The binder, a nanobody, covers a surface of antibiotic biosynthesis monooxygenase where helices lie beside β-strands. The helices mix acidic side chains with nonpolar ones, and the strands add mostly nonpolar surface.

Target: MLVITGFLTFRPEDRDEVLEGLHAVTELSRKDPGCIDYWWAEEIERPNTFRFFEAWESAELFEAHRAMPYEVAFNERYLPKMTGADAHIYTATDRTSAMGS

Starting nanobody: EVQLVESGGGLVQPGGSLRLSCAASRFIAIFYYMYWVRQAPGKGLEWVSEISPLSVYTKYPDSVKGRFTISRDNAKNTLYLQMNSLRPEDTAVYYCAAALPSPSQLTPGSKIYRGQGTLVTVSS

Co-folded model of the target and the binder:
């Protein structure tokens, strides 16, 4: 199981366009085979910095997601607009509820 | 922007081996397919190898399959090409390249980054 998490930062003037793109890409990404979890959230202390969290069953399914036409289009349009970014990959053995399901 | 710098070229005898390295900077490794391409004297660019962002797959043309091995270390932002059983026809300038995924040949405007190259000469 792969977990990928990090952030992208954008200029304030790009915010509304980016948010619209993030909503669209989130809906589509959650339907891709092997998606366990996928979300974006804006950082409270850094406006226009959006953190993401992705969990995928395998590296193969993550790479298939990255190659989807909608994902490529999003990255080609918005990655050049970012003013900051970081990301990390974790290889996880398991995911267990901490809420006592 | 992405910057790529190749190293490890040199003079080697036929049947010998070399390992090329490509240091990448200013990029998020998991976004990029990476490639080796080469240009022999007086010829066009020839694709030599491809590796996916997480090394799920690699590809080679028949001319180098079984002799060359592409690999990447994303923690070090480094791409490698292990070249074994070298032949005089492998003499070329070798370039490292990176691009975002292209799910079809019809995706317009994809940007390809390329380094300045490293010379490999295979000669007795």
């Amino acid at each position: 199981m792969l977990v990928i998490t990090g952030f992208l930062t954008f200029r304030p003037e790009d915010r509304d366009e980016v948010l619209e793109g993030l909503h669209a890409v989130t809906e589509l990404s959650r339907k891709d085979p092997g998606c366990i979890d996928y979300w974006w959230a804006e950082e409270i202390e850094r406006p226009n910095t959006f953190r993401f969290f992705e969990a995928w069953e395998s590296a193969e399914l993550f790479e298939a997601h990255r190659a989807m036409p909608y994902e490529v289009a999003f990255n080609e349009r918005y990655l050049p607009k970012m003013t900051g970014a970081d990301a990390h990959i974790y290889t996880a053995t398991d995911r267990t509820s901490a809420m006592g399901s | 922007e992405v910057q790529l710098v190749e190293s490890g070229g040199g003079l080697v005898q036929p049947g010998g081996s070399l390992r090329l390295s490509c240091a990448a900077s200013r990029f998020i490794a998991i976004f990029y397919y990476m490639y080796w391409v080469r240009q022999a004297p007086g010829k066009g660019l020839e694709w030599v190898s491809e590796i996916s962002p997480l090394s799920v797959y690699t590809k080679y043309p028949d001319s180098v399959k079984g002799r060359f091995t592409i690999s990447r270390d994303n923690a070090k932002n480094t791409l490698y090409l292990q070249m074994n059983s070298l032949r005089p026809e492998d003499t070329a300038v070798y370039y490292c390249a990176a691009a975002l995924p292209s799910p079809s040949q019809l995706t317009p405007g994809s940007k390809i980054y390329r380094g300045q190259g490293t010379l490999v000469t295979v000669s007795s």

Nothing here is measured in a binding experiment: structures and outcomes alike are computed predictions. Numbering runs sequentially along each chain, without an antibody scheme. Every mutation is in the binder, and each variant is compared with its parent, the best design so far.

## Positions 54 and 56

Q: In CDR2, L54 rests against target A59, F62 and E63, with a backbone hydrogen bond to E63, while V56 meets target A59, E60 and E63. What follows from L to N at position 54 with V to L at position 56?

A: The pair is predicted to destabilize the complex greatly, so the parent stays. The variant cannot be placed reliably, leaving its contacts unknown. Lost nonpolar surface at 54 or crowding at 56 could be responsible.

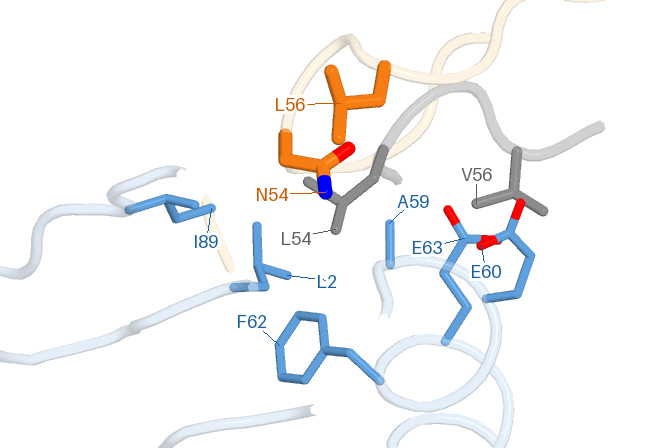
L to N at position 54 and V to L at position 56, with old side chains gray, new ones orange, and target residues including A59, F62 and E63 blue. These views use one predicted model apiece and draw its polar contacts as dashes; the text goes by what most predictions agree on, which may be fewer bonds.

## Positions 31 and 54

Q: F31 in CDR1 lies against target R66 and L79. How does F to H at position 31 fare alongside L to D at position 54, beside target F62 and E63?

A: Strong destabilization is predicted, and neither mutation is kept. No dependable binding geometry emerges. Aspartate may repel target E63, though histidine's share cannot be separated out.

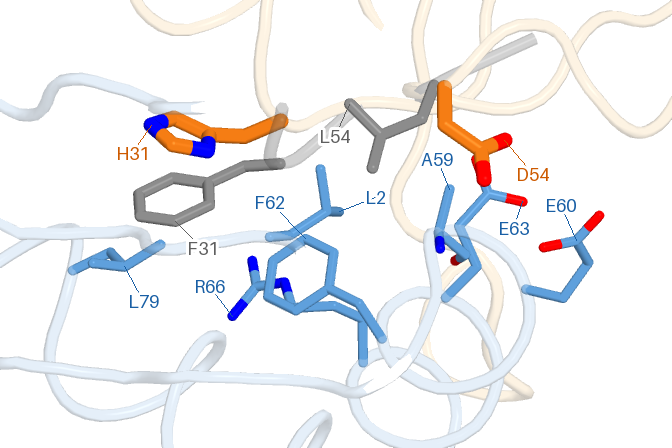
F to H at position 31 and L to D at position 54, overlaid on the parent's pose near target E63, R66 and L79.

## Positions 52 and 54

Q: Binder S52 hydrogen-bonds to target E63, which binder L54 also touches. What about S to R at position 52 with L to W at position 54?

A: This is predicted to destabilize the complex severely, and the parent stands. The binder's placement becomes uncertain. Arginine could in principle pair with glutamate, but these much larger side chains may not fit against the helix.

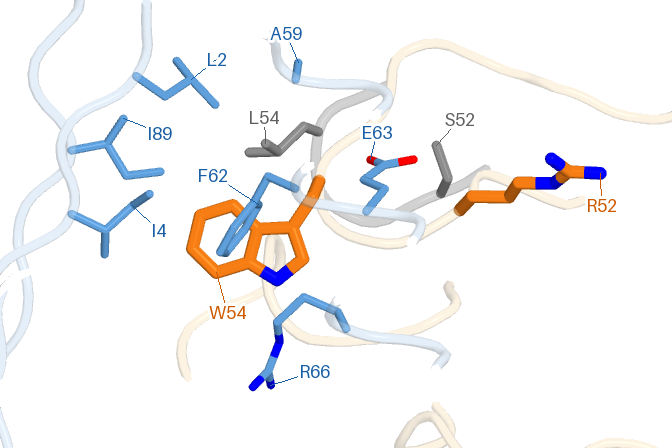
S to R at position 52 and L to W at position 54, overlaid on the parent's pose near target F62, E63 and R66.

## Positions 30 and 56

Q: I30 in CDR1 touches target I4, F62 and I89, and binder V56 meets target E60 and E63. What comes of I to M at position 30 with V to D at position 56?

A: The variant is dropped, with a large predicted loss of stability. Its contacts cannot be trusted, but an acid beside two glutamates is a plausible cause. Methionine may contribute too.

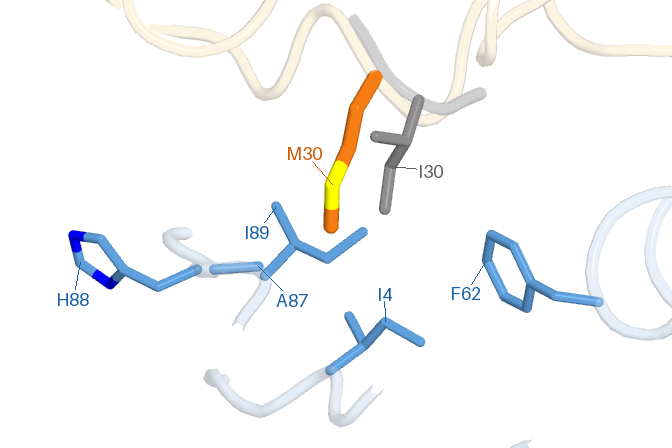
I to M at position 30, with target I4, F62 and I89.

## Position 53

Q: P53 in CDR2 only grazes target E63. What does P to N at position 53 do?

A: It is predicted to stabilize the complex, and this variant becomes the parent. N53 settles against target E63 and makes a backbone hydrogen bond to it, while binder I30 loses target F62. Unlike proline, asparagine has a backbone NH to donate, which may explain the gain.

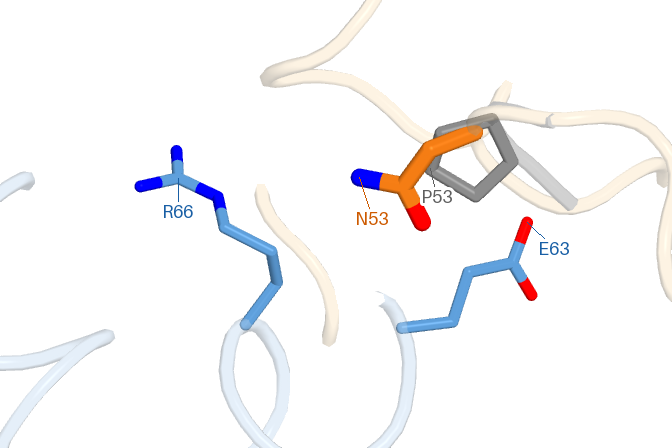
P to N at position 53, with target E63 and R66.

## Positions 30 and 56 again

Q: Binder I30 now touches target I89, and V56 still meets target A59, E60 and E63. How do I to V at position 30 and V to R at position 56 fare?

A: Together they are predicted to destabilize the complex greatly, and both are discarded. No reliable pose is found. Arginine's charge should suit the glutamates, so its bulk, or the shortening at 30, may be the trouble.

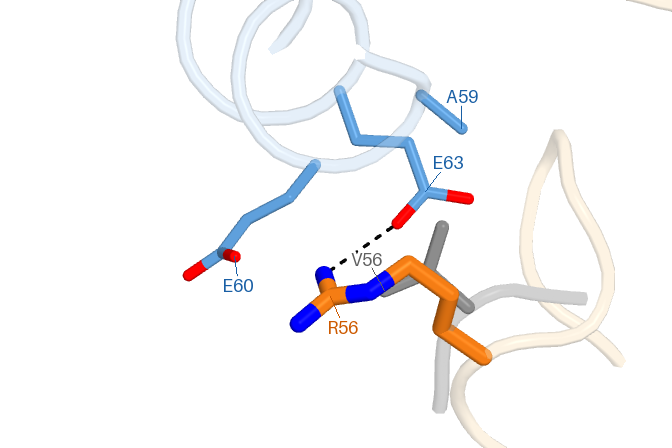
V to R at position 56, with target A59, E60 and E63.

## Position 101

Q: P101 in CDR3 leans on target R66 and A67. What happens with P to G at position 101?

A: Predicted stability is about the same, so the parent stays. G101 has no persistent target contact, but binder Q105 now reaches target A67, perhaps compensating.

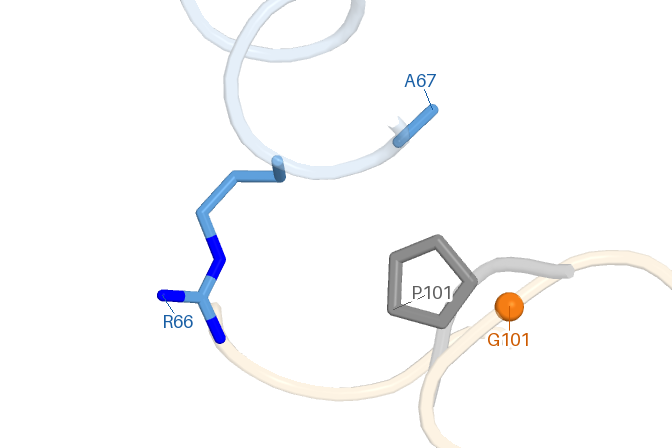
P to G at position 101, with target R66 and A67.

## Position 102

Q: S102 in CDR3 makes no lasting contact with the target. What is the effect of S to P at position 102?

A: The mutation is predicted to stabilize the complex and is carried forward. Proline makes no lasting contact either, so contacts do not explain this. Its restricted backbone may favor a useful loop shape.

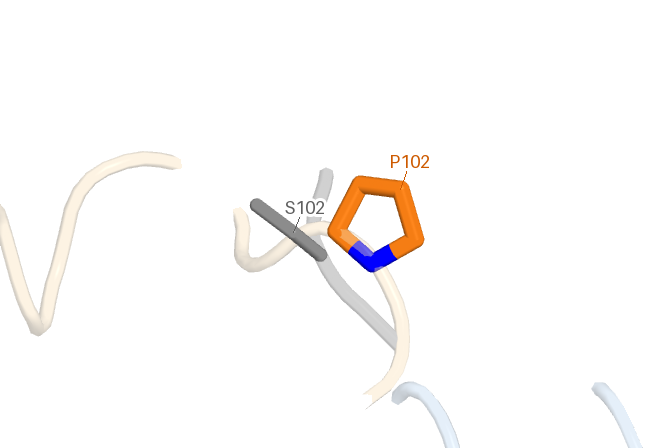
S to P at position 102, with no target residue near enough to draw.

## Position 31

Q: Binder F31 lies against target R66 and L79. How does F to I at position 31 compare?

A: Little changes in predicted stability, and phenylalanine stays. I31 touches the same residues, although binder I28 loses target A85. A nonpolar side chain seems sufficient here, even without a ring.

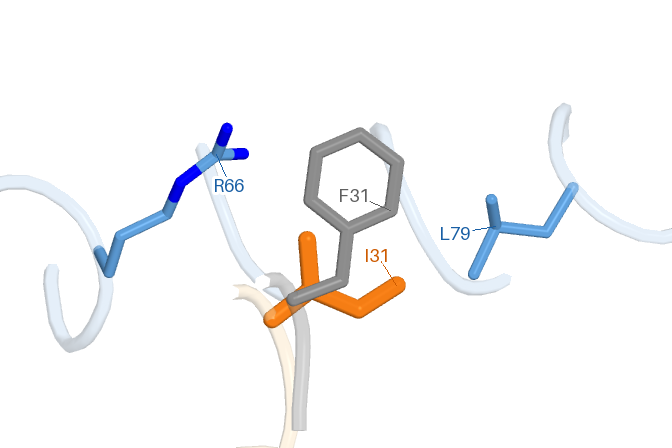
F to I at position 31, with target R66 and L79.

## Position 100

Q: L100 in CDR3 sits against target V72, N75 and E76. What does L to I at position 100 bring?

A: It is predicted to be roughly neutral and is not kept. I100 meets target N75, E76 and L79. Binder P101 trades target A67 for E76, and binder Q105 hydrogen-bonds to the backbone of target A67. These arrangements appear comparable.

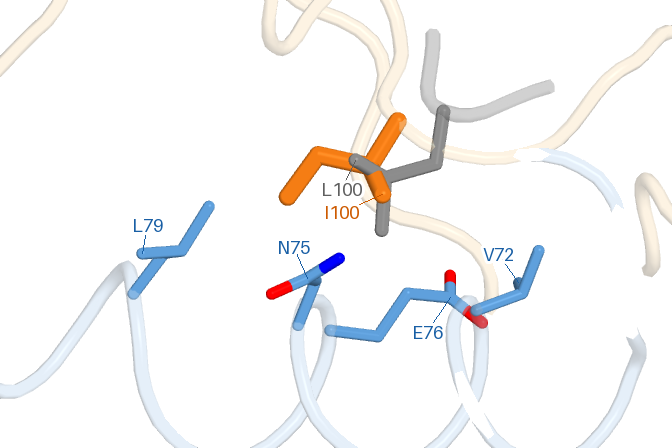
L to I at position 100, with target V72, N75, E76 and L79.

## Position 103

Q: P103 in CDR3 just brushes target V72. What follows from P to L at position 103?

A: The complex is predicted to be about as stable, and the parent remains. Leucine finds no consistent partner. Binder P101 loses target A67, and binder S110 loses its hydrogen bond to target E76, suggesting that neither contact is essential.

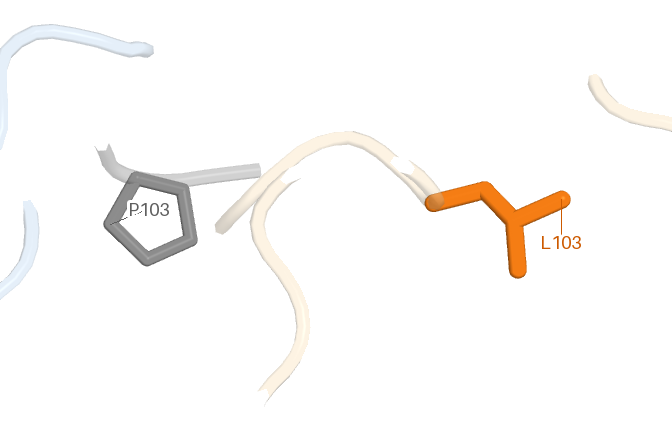
P to L at position 103, with the parent overlaid on the new pose and no target residue near enough to draw.

## Positions 53 and 104

Q: Binder N53 touches and hydrogen-bonds to target E63, while S104 in CDR3 skims target P69. What about N to P at position 53 with S to E at position 104?

A: The pair is predicted to stabilize the complex, giving a new parent. P53 only grazes target E63, and E104 holds no regular contact. Elsewhere, binder P101 moves from target A67 to E76, binder P102 meets A67, and binder Q105 hydrogen-bonds to that alanine's backbone. Binder S110 loses its bond to target E76. The CDR3 rearrangement may outweigh the lost bonds, but neither mutation can be credited alone.

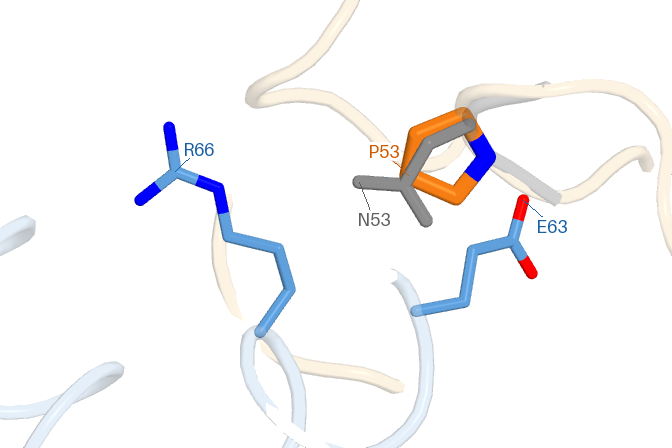
N to P at position 53, with target E63 and R66.

## Position 105

Q: Q105 in CDR3 hydrogen-bonds to the backbone of target A67. How does Q to M at position 105 fare?

A: Predicted stability holds about level, and glutamine stays. Methionine gives up the bond and lies against target P69 and V72. Binder I30 gains target I4, while binder P101 loses target V72. Nonpolar contact may roughly repay the lost bond.

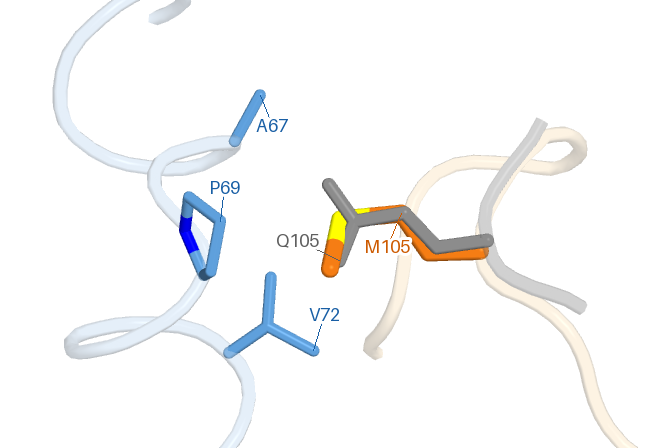
Q to M at position 105, with target A67, P69 and V72.

## Position 54

Q: Binder L54 still contacts target A59, F62 and E63, with its backbone bond to E63. What does L to F at position 54 do?

A: It is predicted to destabilize the complex, so leucine stays. F54 keeps those contacts and adds target L2 and I89. Contacts alone do not explain the loss, though the rigid ring may fit less comfortably.

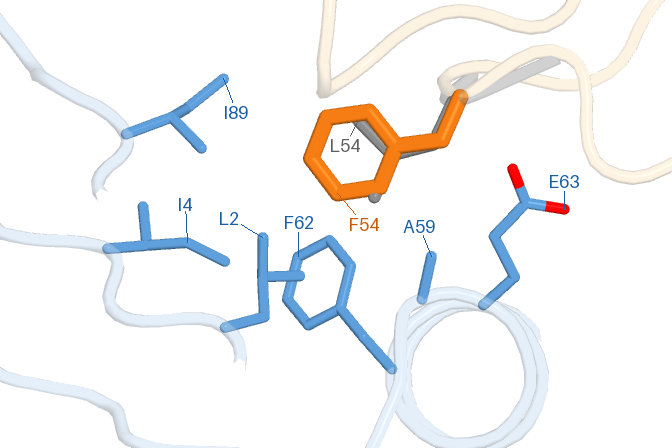
L to F at position 54, with target L2, A59, F62, E63 and I89.

## Position 54 again

Q: The same leucine touches both nonpolar F62 and acidic E63 on the target. What happens with L to K at position 54?

A: A large destabilization is predicted, and the parent is retained. K54 preserves leucine's contacts and adds target L2, and CDR1 gains contacts with target I4, R66 and A87. The likely cost is partly burying a charge among nonpolar residues, which the nearby glutamate apparently cannot offset.

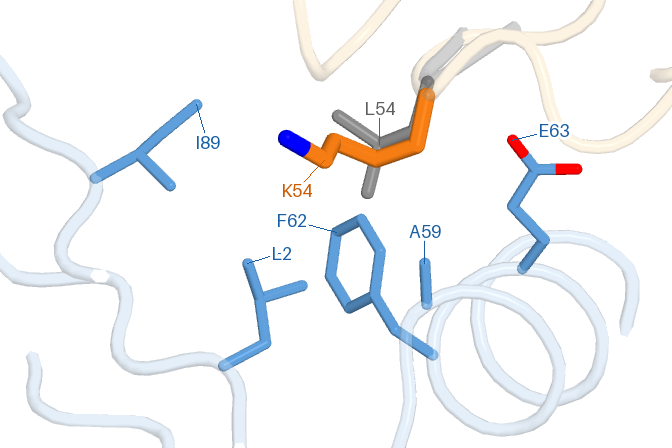
L to K at position 54, with target L2, A59, F62 and E63.

## Positions 100 and 101

Q: Binder L100 now touches target E76 and L79, and P101 touches target V72 and E76. What comes of L to F at position 100 with P to G at position 101?

A: The combination is predicted to stabilize the complex, and both mutations are kept. F100 spreads over target N75, E76, L79 and P80, while G101 hardly reaches target V72. Binder I28 gains target D86, and binder F31 gains target L8 while trading its packing against target R66 for a backbone hydrogen bond. Binder L54 loses packing with target E63, and binder Q105 its bond to target A67.

Glycine, neutral alone in an earlier parent, may give the ring room to settle, but neither mutation is isolated in this parent.

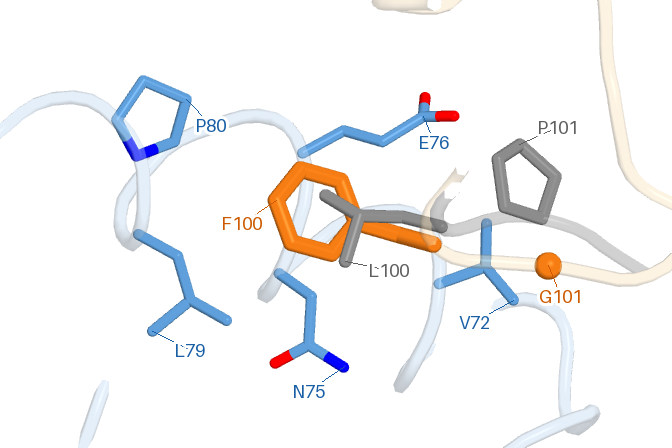
L to F at position 100 and P to G at position 101, with target V72, N75, E76, L79 and P80.

## Position 100 again

Q: With binder F100 covering target N75, E76, L79 and P80, what does F to N at position 100 do?

A: The prediction is essentially unchanged, and the parent stays. N100 retains target N75 and E76. CDR1 readjusts, with I28 trading target D86 for M82 and I30 taking over the backbone bond to target R66. The ring therefore seems unnecessary for keeping the previous gain.

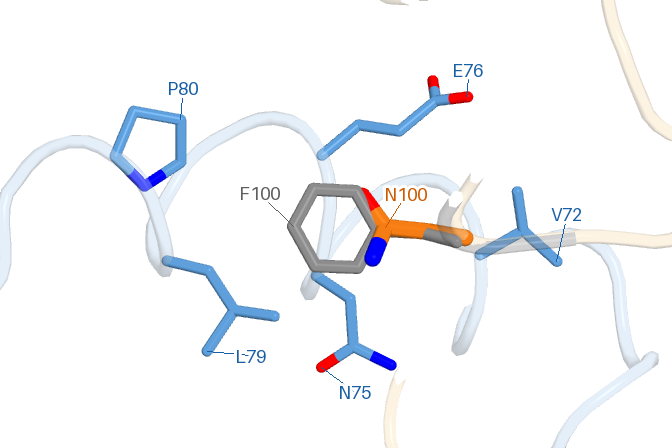
F to N at position 100, with target N75, E76, L79 and P80.

## Positions 54 and 101

Q: Binder L54 now sits against target A59, F62 and I89 and keeps its backbone bond to E63, while binder G101 skims target V72. How do L to W at position 54 and G to I at position 101 fare?

A: They are predicted to destabilize the complex greatly and are dropped. The binder shifts: W54 meets target I4, F62, R66 and I89, and I101 meets target V72. Binder positions 52 and 54 lose their hydrogen bonds to target E63. Binder I28 leaves target A85 and D86, as binder F27 reaches target M82, T83 and G84. Tryptophan's bulk may displace CDR2, though isoleucine could share the blame.

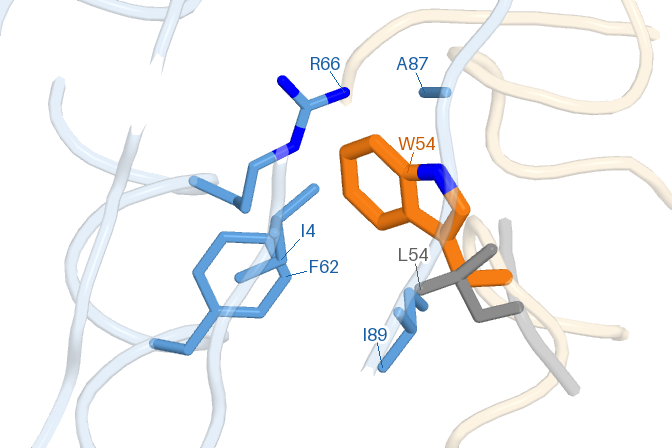
L to W at position 54, with the parent overlaid on the new pose near target I4, F62, R66 and I89.

## What this target wants

The best design overall: EVQLVESGGGLVQPGGSLRLSCAASRFIAIFYYMYWVRQAPGKGLEWVSEISPLSVYTKYPDSVKGRFTISRDNAKNTLYLQMNSLRPEDTAVYYCAAAFGPPEQLTPGSKIYRGQGTLVTVSS

It carries L to F at position 100, P to G at position 101, S to P at position 102 and S to E at position 104, with position 53 back to proline. Its complex is predicted to be far more stable than the starting one, and its interface is modelled with confidence.

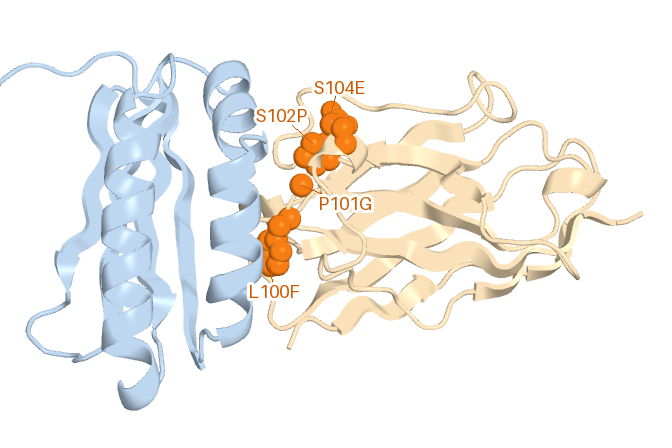
The final complex, with the target pale blue, the binder pale orange and side chains that differ from the start as orange spheres.

The predictions favor a compact, uncharged CDR2 contact surface: S52 hydrogen-bonding to target E63, L54 against target A59, F62 and I89, and V56 against target A59, E60 and E63. The evidence is clearest for leucine at 54, where both phenylalanine and lysine are predicted to destabilize the complex despite adding contacts. Larger or charged residues at 52 and 56 also look best avoided, as does replacing binder I30 beside target I89, but those positions are only ever changed in pairs.

At binder position 31, near target R66 and L79, either an aromatic or a branched nonpolar side chain serves. CDR3 is more tolerant: position 100 accepts nonpolar residues or asparagine against target N75 and E76, and position 105 accepts glutamine or methionine. All the retained mutations lie in this loop, some with little direct contact. The predictions thus favor preserving the fit of CDR2 while tuning CDR3, probably through its shape as much as its contacts.